# Substitutions in an antibody Fv against a bacterial PepSY domain-containing protein

The starting design is an antibody Fv modelled against a bacterial PepSY domain-containing protein. Its heavy chain (HC) sits mainly on a target helix, while its light chain (LC) reaches from that helix to a nearby loop. Every structure and binding outcome described here is a computational prediction rather than a measurement.

Target sequence: MTTNNLAVSRRRPGITCDEALRTARQDAEAVYGDLLPAYRITLVYRQDGWHVDYDLVQPLTAGGGPHYVIDGTTGQIVFKRYEQ

Starting design: VH: DVQLQESGPSLVKPSQTLSLTCSVTGDSIKSGNWSWIRKFPGNRLEYMGFVGRNGYAIYNPSLKSRISITRDTSKNQYYLDLNSVTTEDTATYYCANNKGGYWGQGTLVTVSA VL: DIVLTQSPATLSVTPGNSVSLSCRASQSILEFLHWYQQKSHESPRLLIKYADKLHSGIPSRFSGSGSGTDFTLSINSVETEDFGMYFCQQRLIPILTFGGGTKLEIK

Folding the sequences together gives this model.
Amino acid sequence: MTTNNLAVSRRRPGITCDEALRTARQDAEAVYGDLLPAYRITLVYRQDGWHVDYDLVQPLTAGGGPHYVIDGTTGQIVFKRYEQ
Amino acid sequence: DVQLQESGPSLVKPSQTLSLTCSVTGDSIKSGNWSWIRKFPGNRLEYMGFVGRNGYAIYNPSLKSRISITRDTSKNQYYLDLNSVTTEDTATYYCANNKGGYWGQGTLVTVSA
Amino acid sequence: DIVLTQSPATLSVTPGNSVSLSCRASQSILEFLHWYQQKSHESPRLLIKYADKLHSGIPSRFSGSGSGTDFTLSINSVETEDFGMYFCQQRLIPILTFGGGTKLEIK
């Protein structure tokens, strides 16, 4: 284990959770639109960026919404998947 | 003030592709989600799918291998293509905004040899 | 798969009386249900959004209630223009589904 791991692991993301959520919402609204009220959003910061996950508000119902990873420095979507 | 109107053939032969156009006036199709719904004889309604603001479409799984919903924002139109039709595809076809407040008048499409 | 079961299939009523139409979901859809009316030779008309919210321009004699699996459309003092088909639609799962309909007819 090196001192680099400690310095990197303590760094705050360059973009805020609000900025990550806004970016994800713009894309999700462009696909799902008026269907989004059926979803709840989970936002978690991890080593690879902000994870933004849309899941149906009814937890026992099959089917999911869009999922994103947003770079913590650039604020760009680096991964997304729409559920079927 | 938003109006939708379906256009296309009223008769299609089995195995052909059913192609319909929805012309939208009073709003830009770039700003919403737009669906196709059909009503079979016997009053059963089936939601076929929709196309979103960015052009991505989500389809009814029962139709997934045969259906395409696309749009042309410069003409303010969106389209239904349903491949390999059979007599079971005979229905009145509606375009609608996905919120459900605006519907076209419907067009009867008969699939017959 | 969310199945919506509407009952009764046909409801006969004398104008001026009140009626209730039932829609039952095969699993909870919370409040994510719309109601539509369709008269002969017309397109569906949105009546109620999200179980209990009256759509703009719809007469107040229409109302909706329920959540989860059991939903009701009520028409207070039915008018002659109200006869036709009524459909519920679930909006929880993006591929929306409709109930089989209730025909409201004159007694």
């Amino acid at each position: 284990m090196t001192t680099n791991n400690l310095a990197v692991s303590r760094r705050r993301p360059g973009i805020t959770c609000d900025e990550a959520l806004r970016t994800a919402r713009q894309d999700a609204e462009a696909v799902y639109g008026d269907l989004l009220p059926a979803y709840r959003i989970t936002l978690v910061y991890r080593q690879d960026g902000w994870h933004v996950d849309y899941d149906l508000v009814q937890p026992l119902t099959a089917g999911g919404g869009p999922h994103y990873v947003i770079d913590g420095t650039t604020g760009q979507i680096v991964f997304k998947r729409y559920e079927q | 003030d938003v109006q939708l109107q379906e256009s296309g053939p009223s008769l299609v032969k089995p195995s052909q592709t059913l192609s319909l156009t929805c012309s939208v006036t009073g709003d830009s199709i770039k700003s919403g989600n737009w669906s196709w719904i059909r009503k079979f004889p016997g009053n059963r309604l089936e939601y076929m799918g929709f196309v979103g603001r960015n052009g991505y479409a989500i389809y009814n799984p029962s139709l997934k291998s045969r259906i395409s919903i696309t749009r042309d924002t410069s003409k303010n139109q969106y389209y239904l293509d349903l491949n390999s039709v059979t007599t079971e595809d005979t229905a009145t076809y509606y375009c609608a905004n996905n919120k459900g407040g605006y519907w076209g008048q419907g067009t009867l499409v008969t699939v017959s040899a | 798969d969310i199945v919506l079961t509407q009952s009764p299939a046909t409801l006969s009523v004398t104008p001026g009386n009140s009626v209730s139409l039932s829609c039952r979901a095969s699993q909870s859809i919370l409040e994510f249900l719309h109601w539509y009316q369709q008269k002969s030779h017309e397109s569906p008309r949105l009546l109620i959004k999200y179980a209990d919210k009256l759509h703009s321009g719809i007469p107040s004699r229409f109302s909706g209630s329920g959540s989860g699996t059991d939903f009701t459309l009520s028409i207070n003092s039915v008018e002659t223009e109200d006869f036709g088909m009524y459909f519920c639609q679930q909006r929880l799962i993006p591929i929306l589904t409709f109930g089989g309909g209730t025909k409201l007819e004159i007694k």

Numbering runs sequentially along each chain and follows no antibody scheme. Binder residues carry HC or LC, and unprefixed residues are the target's.

HC N33, HC R53 and HC N54 hydrogen-bond to the helix backbone at A30 to Y32, and HC Y56 lies against V31 and Y82. LC R91 forms a salt bridge with D34, and LC L92 rests on L56, Q58 and T61. Each step is compared with the incumbent, the best design so far.

## Step 1: LC Q27T

LC Q27, which hydrogen-bonds to T61, becomes threonine. Predicted affinity is higher, and the substitution is kept. The shorter side chain has no stable target partner, so the contacts do not explain the gain.

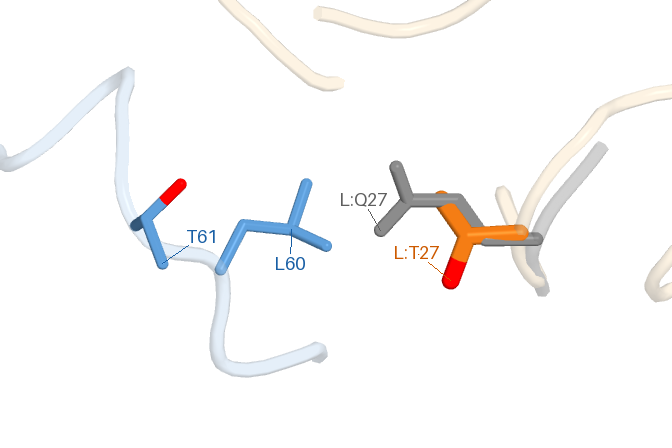
LC Q27T beside target L60 and T61, with the old side chain gray, the new one orange and target residues blue. Dashes in these pictures mark polar contacts in a single prediction; the discussion ignores those that don't recur across predictions.

## Step 2: LC P94L

Leucine replaces LC P94, which lies against Y32 and L35. Predicted binding is weaker, and the incumbent stands. Leucine keeps both partners, but HC N54 loses its backbone bond to A30 and HC Y56 leaves V31. The added bulk may unsettle the heavy chain, outweighing new bonds from LC Y50 to D34.

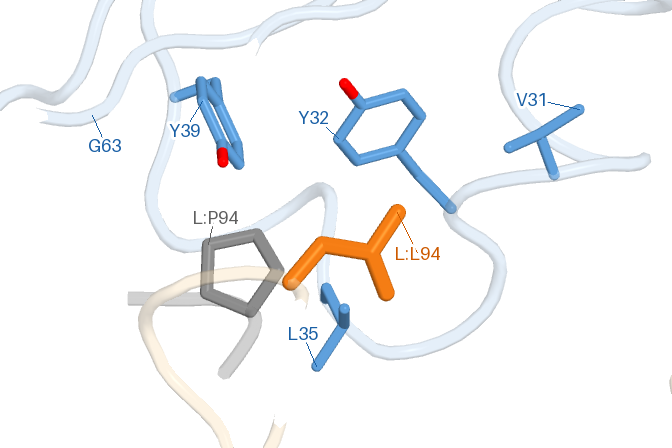
LC P94L with target V31, Y32 and L35.

## Step 3: LC L33F and LC I93Q

LC L33, without lasting target contact, becomes phenylalanine, and LC I93, which grazes A62, becomes glutamine. The pair is predicted to strengthen binding and is carried forward. LC Q93 contacts T61 and A62 and hydrogen-bonds to the A62 backbone, while LC F33 stays off the target. An amide plausibly suits exposed loop backbone, although neither substitution is tested alone.

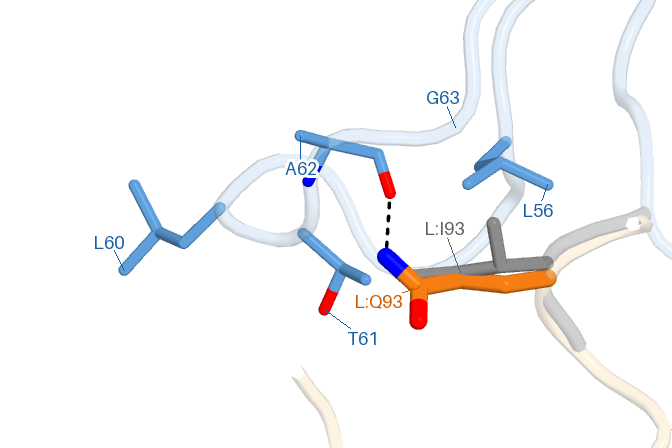
LC I93Q with target T61, A62 and G63.

## Step 4: HC Y56D

Aspartate replaces HC Y56, whose ring covers V31 and Y82. Predicted affinity is much lower, so tyrosine stays. HC D56 gains a salt bridge with K80 and a hydrogen bond to Y82, but approaches the negatively charged D27. Repulsion, the missing ring and lost bonds to the A30 and Y32 backbone probably outweigh those gains in this setting.

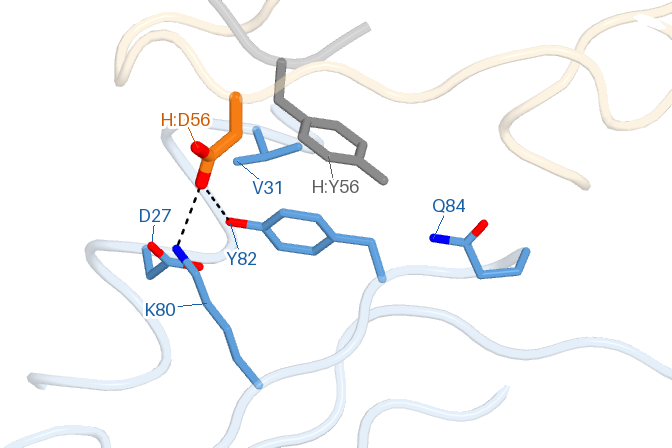
HC Y56D with target D27, V31, K80 and Y82.

## Step 5: HC Y59F and LC P94G

HC Y59, which has no regular target partner, becomes phenylalanine, and LC P94, now against Y32 and G63, becomes glycine. The predicted effect is negative, and both are dropped. Glycine only brushes L35. Lost packing and a more flexible loop are plausible causes, though HC Y59F may contribute.

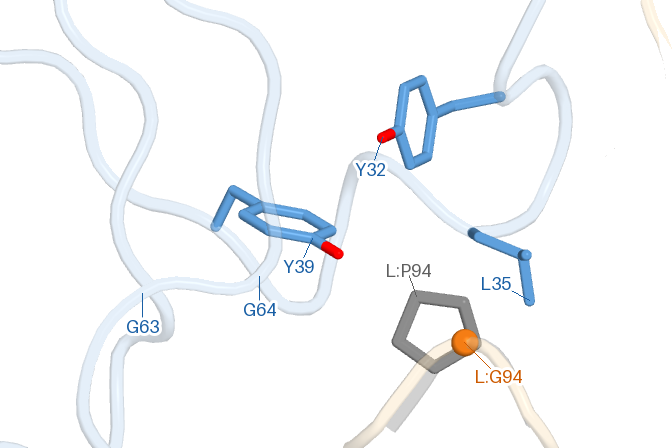
LC P94G with target Y32, L35 and G63.

## Step 6: HC I58L and HC Y59F

Leucine replaces HC I58, which touches Y32 and Q84, and the noncontacting HC Y59 again becomes phenylalanine. Predicted binding is far weaker, leaving the incumbent in place. The variant cannot be placed reliably on the target, so no contacts are available to explain the loss.

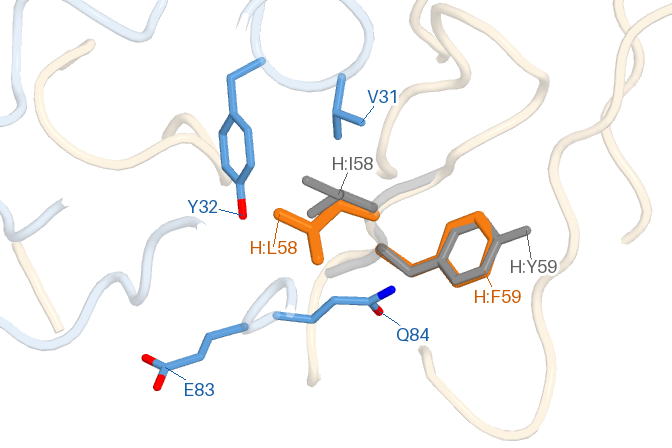
HC I58L and HC Y59F overlaid on the earlier design's pose, with target V31, Y32 and Q84.

## Step 7: HC Y59D and LC Y50R

HC Y59, off the interface, becomes aspartate, and LC Y50, which skims D34, becomes arginine. The pair is predicted to diminish binding sharply and is discarded. Arginine near D34 might suggest a salt bridge, but the modelled placement is too uncertain to show one or to assign blame.

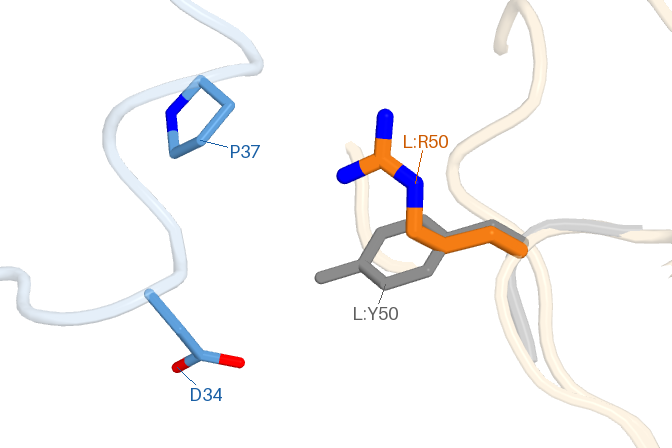
LC Y50R overlaid on the earlier design's pose, with target D34 and P37.

## Step 8: HC Y56D and LC P94L

Aspartate replaces HC Y56, on V31 and Y82, while leucine replaces LC P94, on Y32 and G63. Predicted binding is stronger, and this variant becomes the incumbent.

The pose shifts. LC L94 meets V31, Y32 and Q84, while HC D56 again engages K80 and Y82 despite the nearby D27. HC N54 bonds to D27, and HC N33 moves its backbone bonding to A30. Each substitution alone lowers predicted affinity, LC P94L on an earlier incumbent, so they appear to depend on each other. Leucine may supply the nonpolar cover for V31 that is lost with tyrosine.

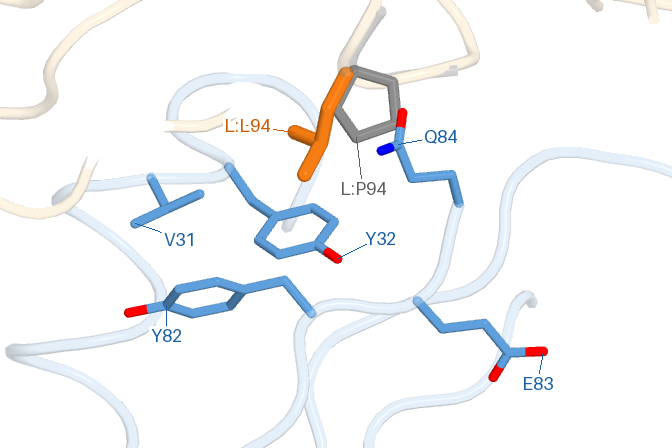
LC P94L with target V31, Y32 and Q84, the old binder overlaid on the new pose.

## Step 9: HC I58F and HC Y59F

Phenylalanine replaces both HC I58, now against V31 and Y82, and HC Y59, at the edge of Q84. Predicted affinity is lower, and neither is retained. HC F58 keeps the same partners, but HC F50 loses V31 and HC D56 loses its packing against Y82. The larger ring may crowd its neighbours, though its effect is not isolated.

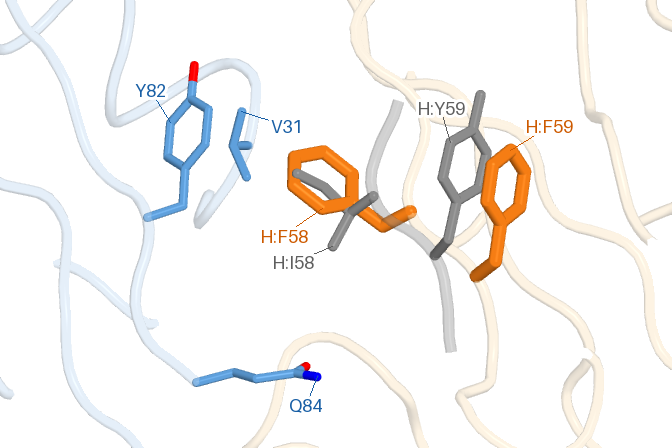
HC I58F and HC Y59F with target V31, Y82 and Q84.

## Step 10: LC L30F and LC Y50I

LC L30, resting on L60, becomes phenylalanine, and LC Y50, now hydrogen-bonded to D34, becomes isoleucine. This is predicted to weaken binding, so the incumbent remains. LC F30 merely grazes Q58, and LC I50 has no hydroxyl to offer D34. Either lost contact could matter, as could the loss of the LC I95 backbone bond to Q84.

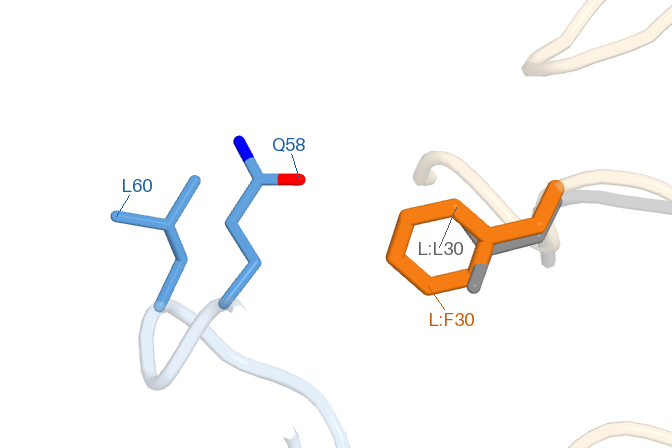
LC L30F with target Q58 and L60.

## Step 11: HC G52A and LC T27Q

HC G52, in marginal contact with A30, becomes alanine, and LC T27, now bonded to T61, reverts to glutamine. The predicted effect is positive, and both are adopted. The new methyl group meets V31, and LC Q27 hydrogen-bonds to the A62 backbone. Alanine may fill a small gap, and glutamine's reach may suit the shifted pose better than the original one, but their contributions cannot be separated.

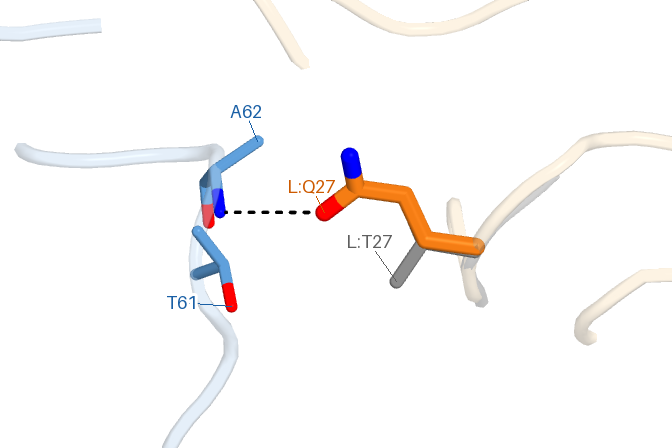
LC T27Q with target T61 and A62.

## Step 12: HC D56E and LC I95T

Glutamate replaces HC D56, the partner of K80 and Y82, and threonine replaces LC I95, which lies against Q84 and bonds to it through the backbone. Predicted binding is weaker, and the pair is set aside. HC E56 keeps the salt bridge but loses the Y82 hydrogen bond, while LC T95 trades packing for another bond to Q84. Either the shorter acid or the nonpolar contact may fit better.

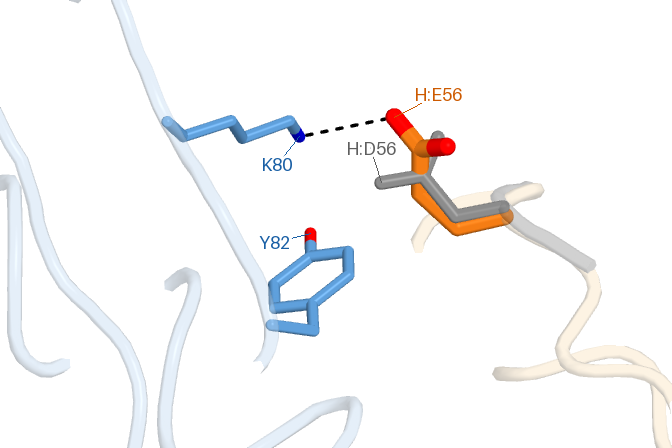
HC D56E with target K80 and Y82.

## Step 13: HC N54Q and HC I58T

HC N54, which bonds to D27 and Y82 and touches A30, becomes glutamine, and HC I58, on V31, becomes threonine. Predicted affinity is lower, and the incumbent holds. Glutamine preserves those contacts, but HC T58 and HC A52 both leave V31. Reduced nonpolar cover of the helix is a likely cause, though a cost from the longer amide is also possible.

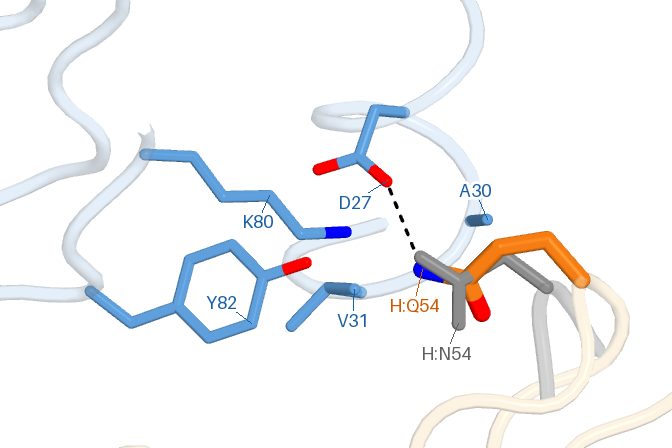
HC N54Q with target D27, A30 and Y82.

## Step 14: LC L92M

Methionine replaces LC L92, which sits against A62 and G63. The substitution is predicted to diminish binding and is not kept. LC M92 contacts L56 and T61 instead, and LC Q27 and LC Q93 lose their hold on A62. Branched leucine seems to seat this loop better than the longer, flexible methionine.

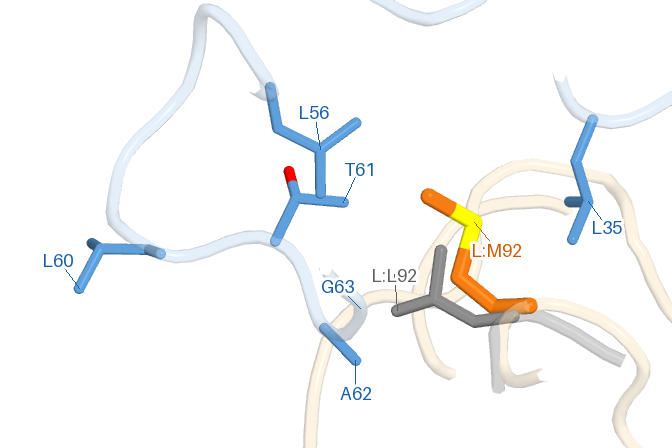
LC L92M with target L56, T61, A62 and G63.

## Step 15: HC N54V and LC L92M

Valine replaces HC N54, bonded to D27 and Y82, and methionine again replaces LC L92, on A62 and G63. The predicted effect is strongly negative, and both are rejected. HC V54 still touches A30 but forms neither hydrogen bond, and LC M92 contacts only L56. Because the loss exceeds that of LC L92M alone, the missing amide bonds probably add to the cost.

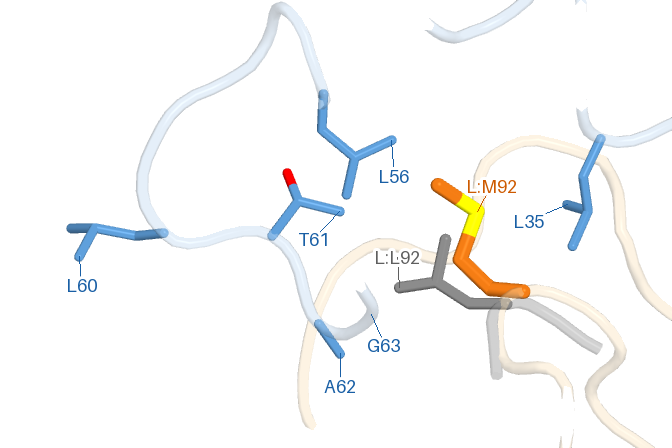
LC L92M with target L35, L56, A62 and G63.

## The resulting design and what the target favors

The best design is the incumbent from step 11, with far higher predicted affinity than the start. It carries HC G52A, HC Y56D, LC L33F, LC I93Q and LC P94L, with LC Q27 restored.

Final design: VH: DVQLQESGPSLVKPSQTLSLTCSVTGDSIKSGNWSWIRKFPGNRLEYMGFVARNGDAIYNPSLKSRISITRDTSKNQYYLDLNSVTTEDTATYYCANNKGGYWGQGTLVTVSA VL: DIVLTQSPATLSVTPGNSVSLSCRASQSILEFFHWYQQKSHESPRLLIKYADKLHSGIPSRFSGSGSGTDFTLSINSVETEDFGMYFCQQRLQLILTFGGGTKLEIK

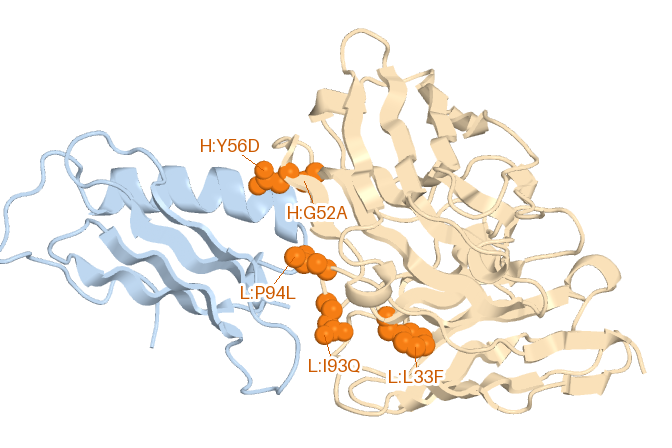
The whole final complex, with the target pale blue, the binder pale orange and side chains that differ from the start as orange spheres.

On the helix, the predictions favor aliphatic cover of V31 by HC A52, HC I58 and LC L94. Beside it, they favor short polar side chains: an amide at HC 54 for D27 and Y82, and aspartate at HC 56 for K80 and Y82. That aspartate is favored only together with LC L94.

Along the L60 to G63 loop, the models favor leucines at LC 30 and LC 92 and, in the final pose, glutamines at LC 27 and LC 93. LC Q93, LC L94 and LC I95 hold Q84, largely through backbone bonds and packing, and LC Y50 bonds to D34.

The predictions disfavor methionine at LC 92 and valine at HC 54. Replacing HC I58, HC Y59 or LC Y50 also appears best avoided, although that evidence comes only from paired substitutions.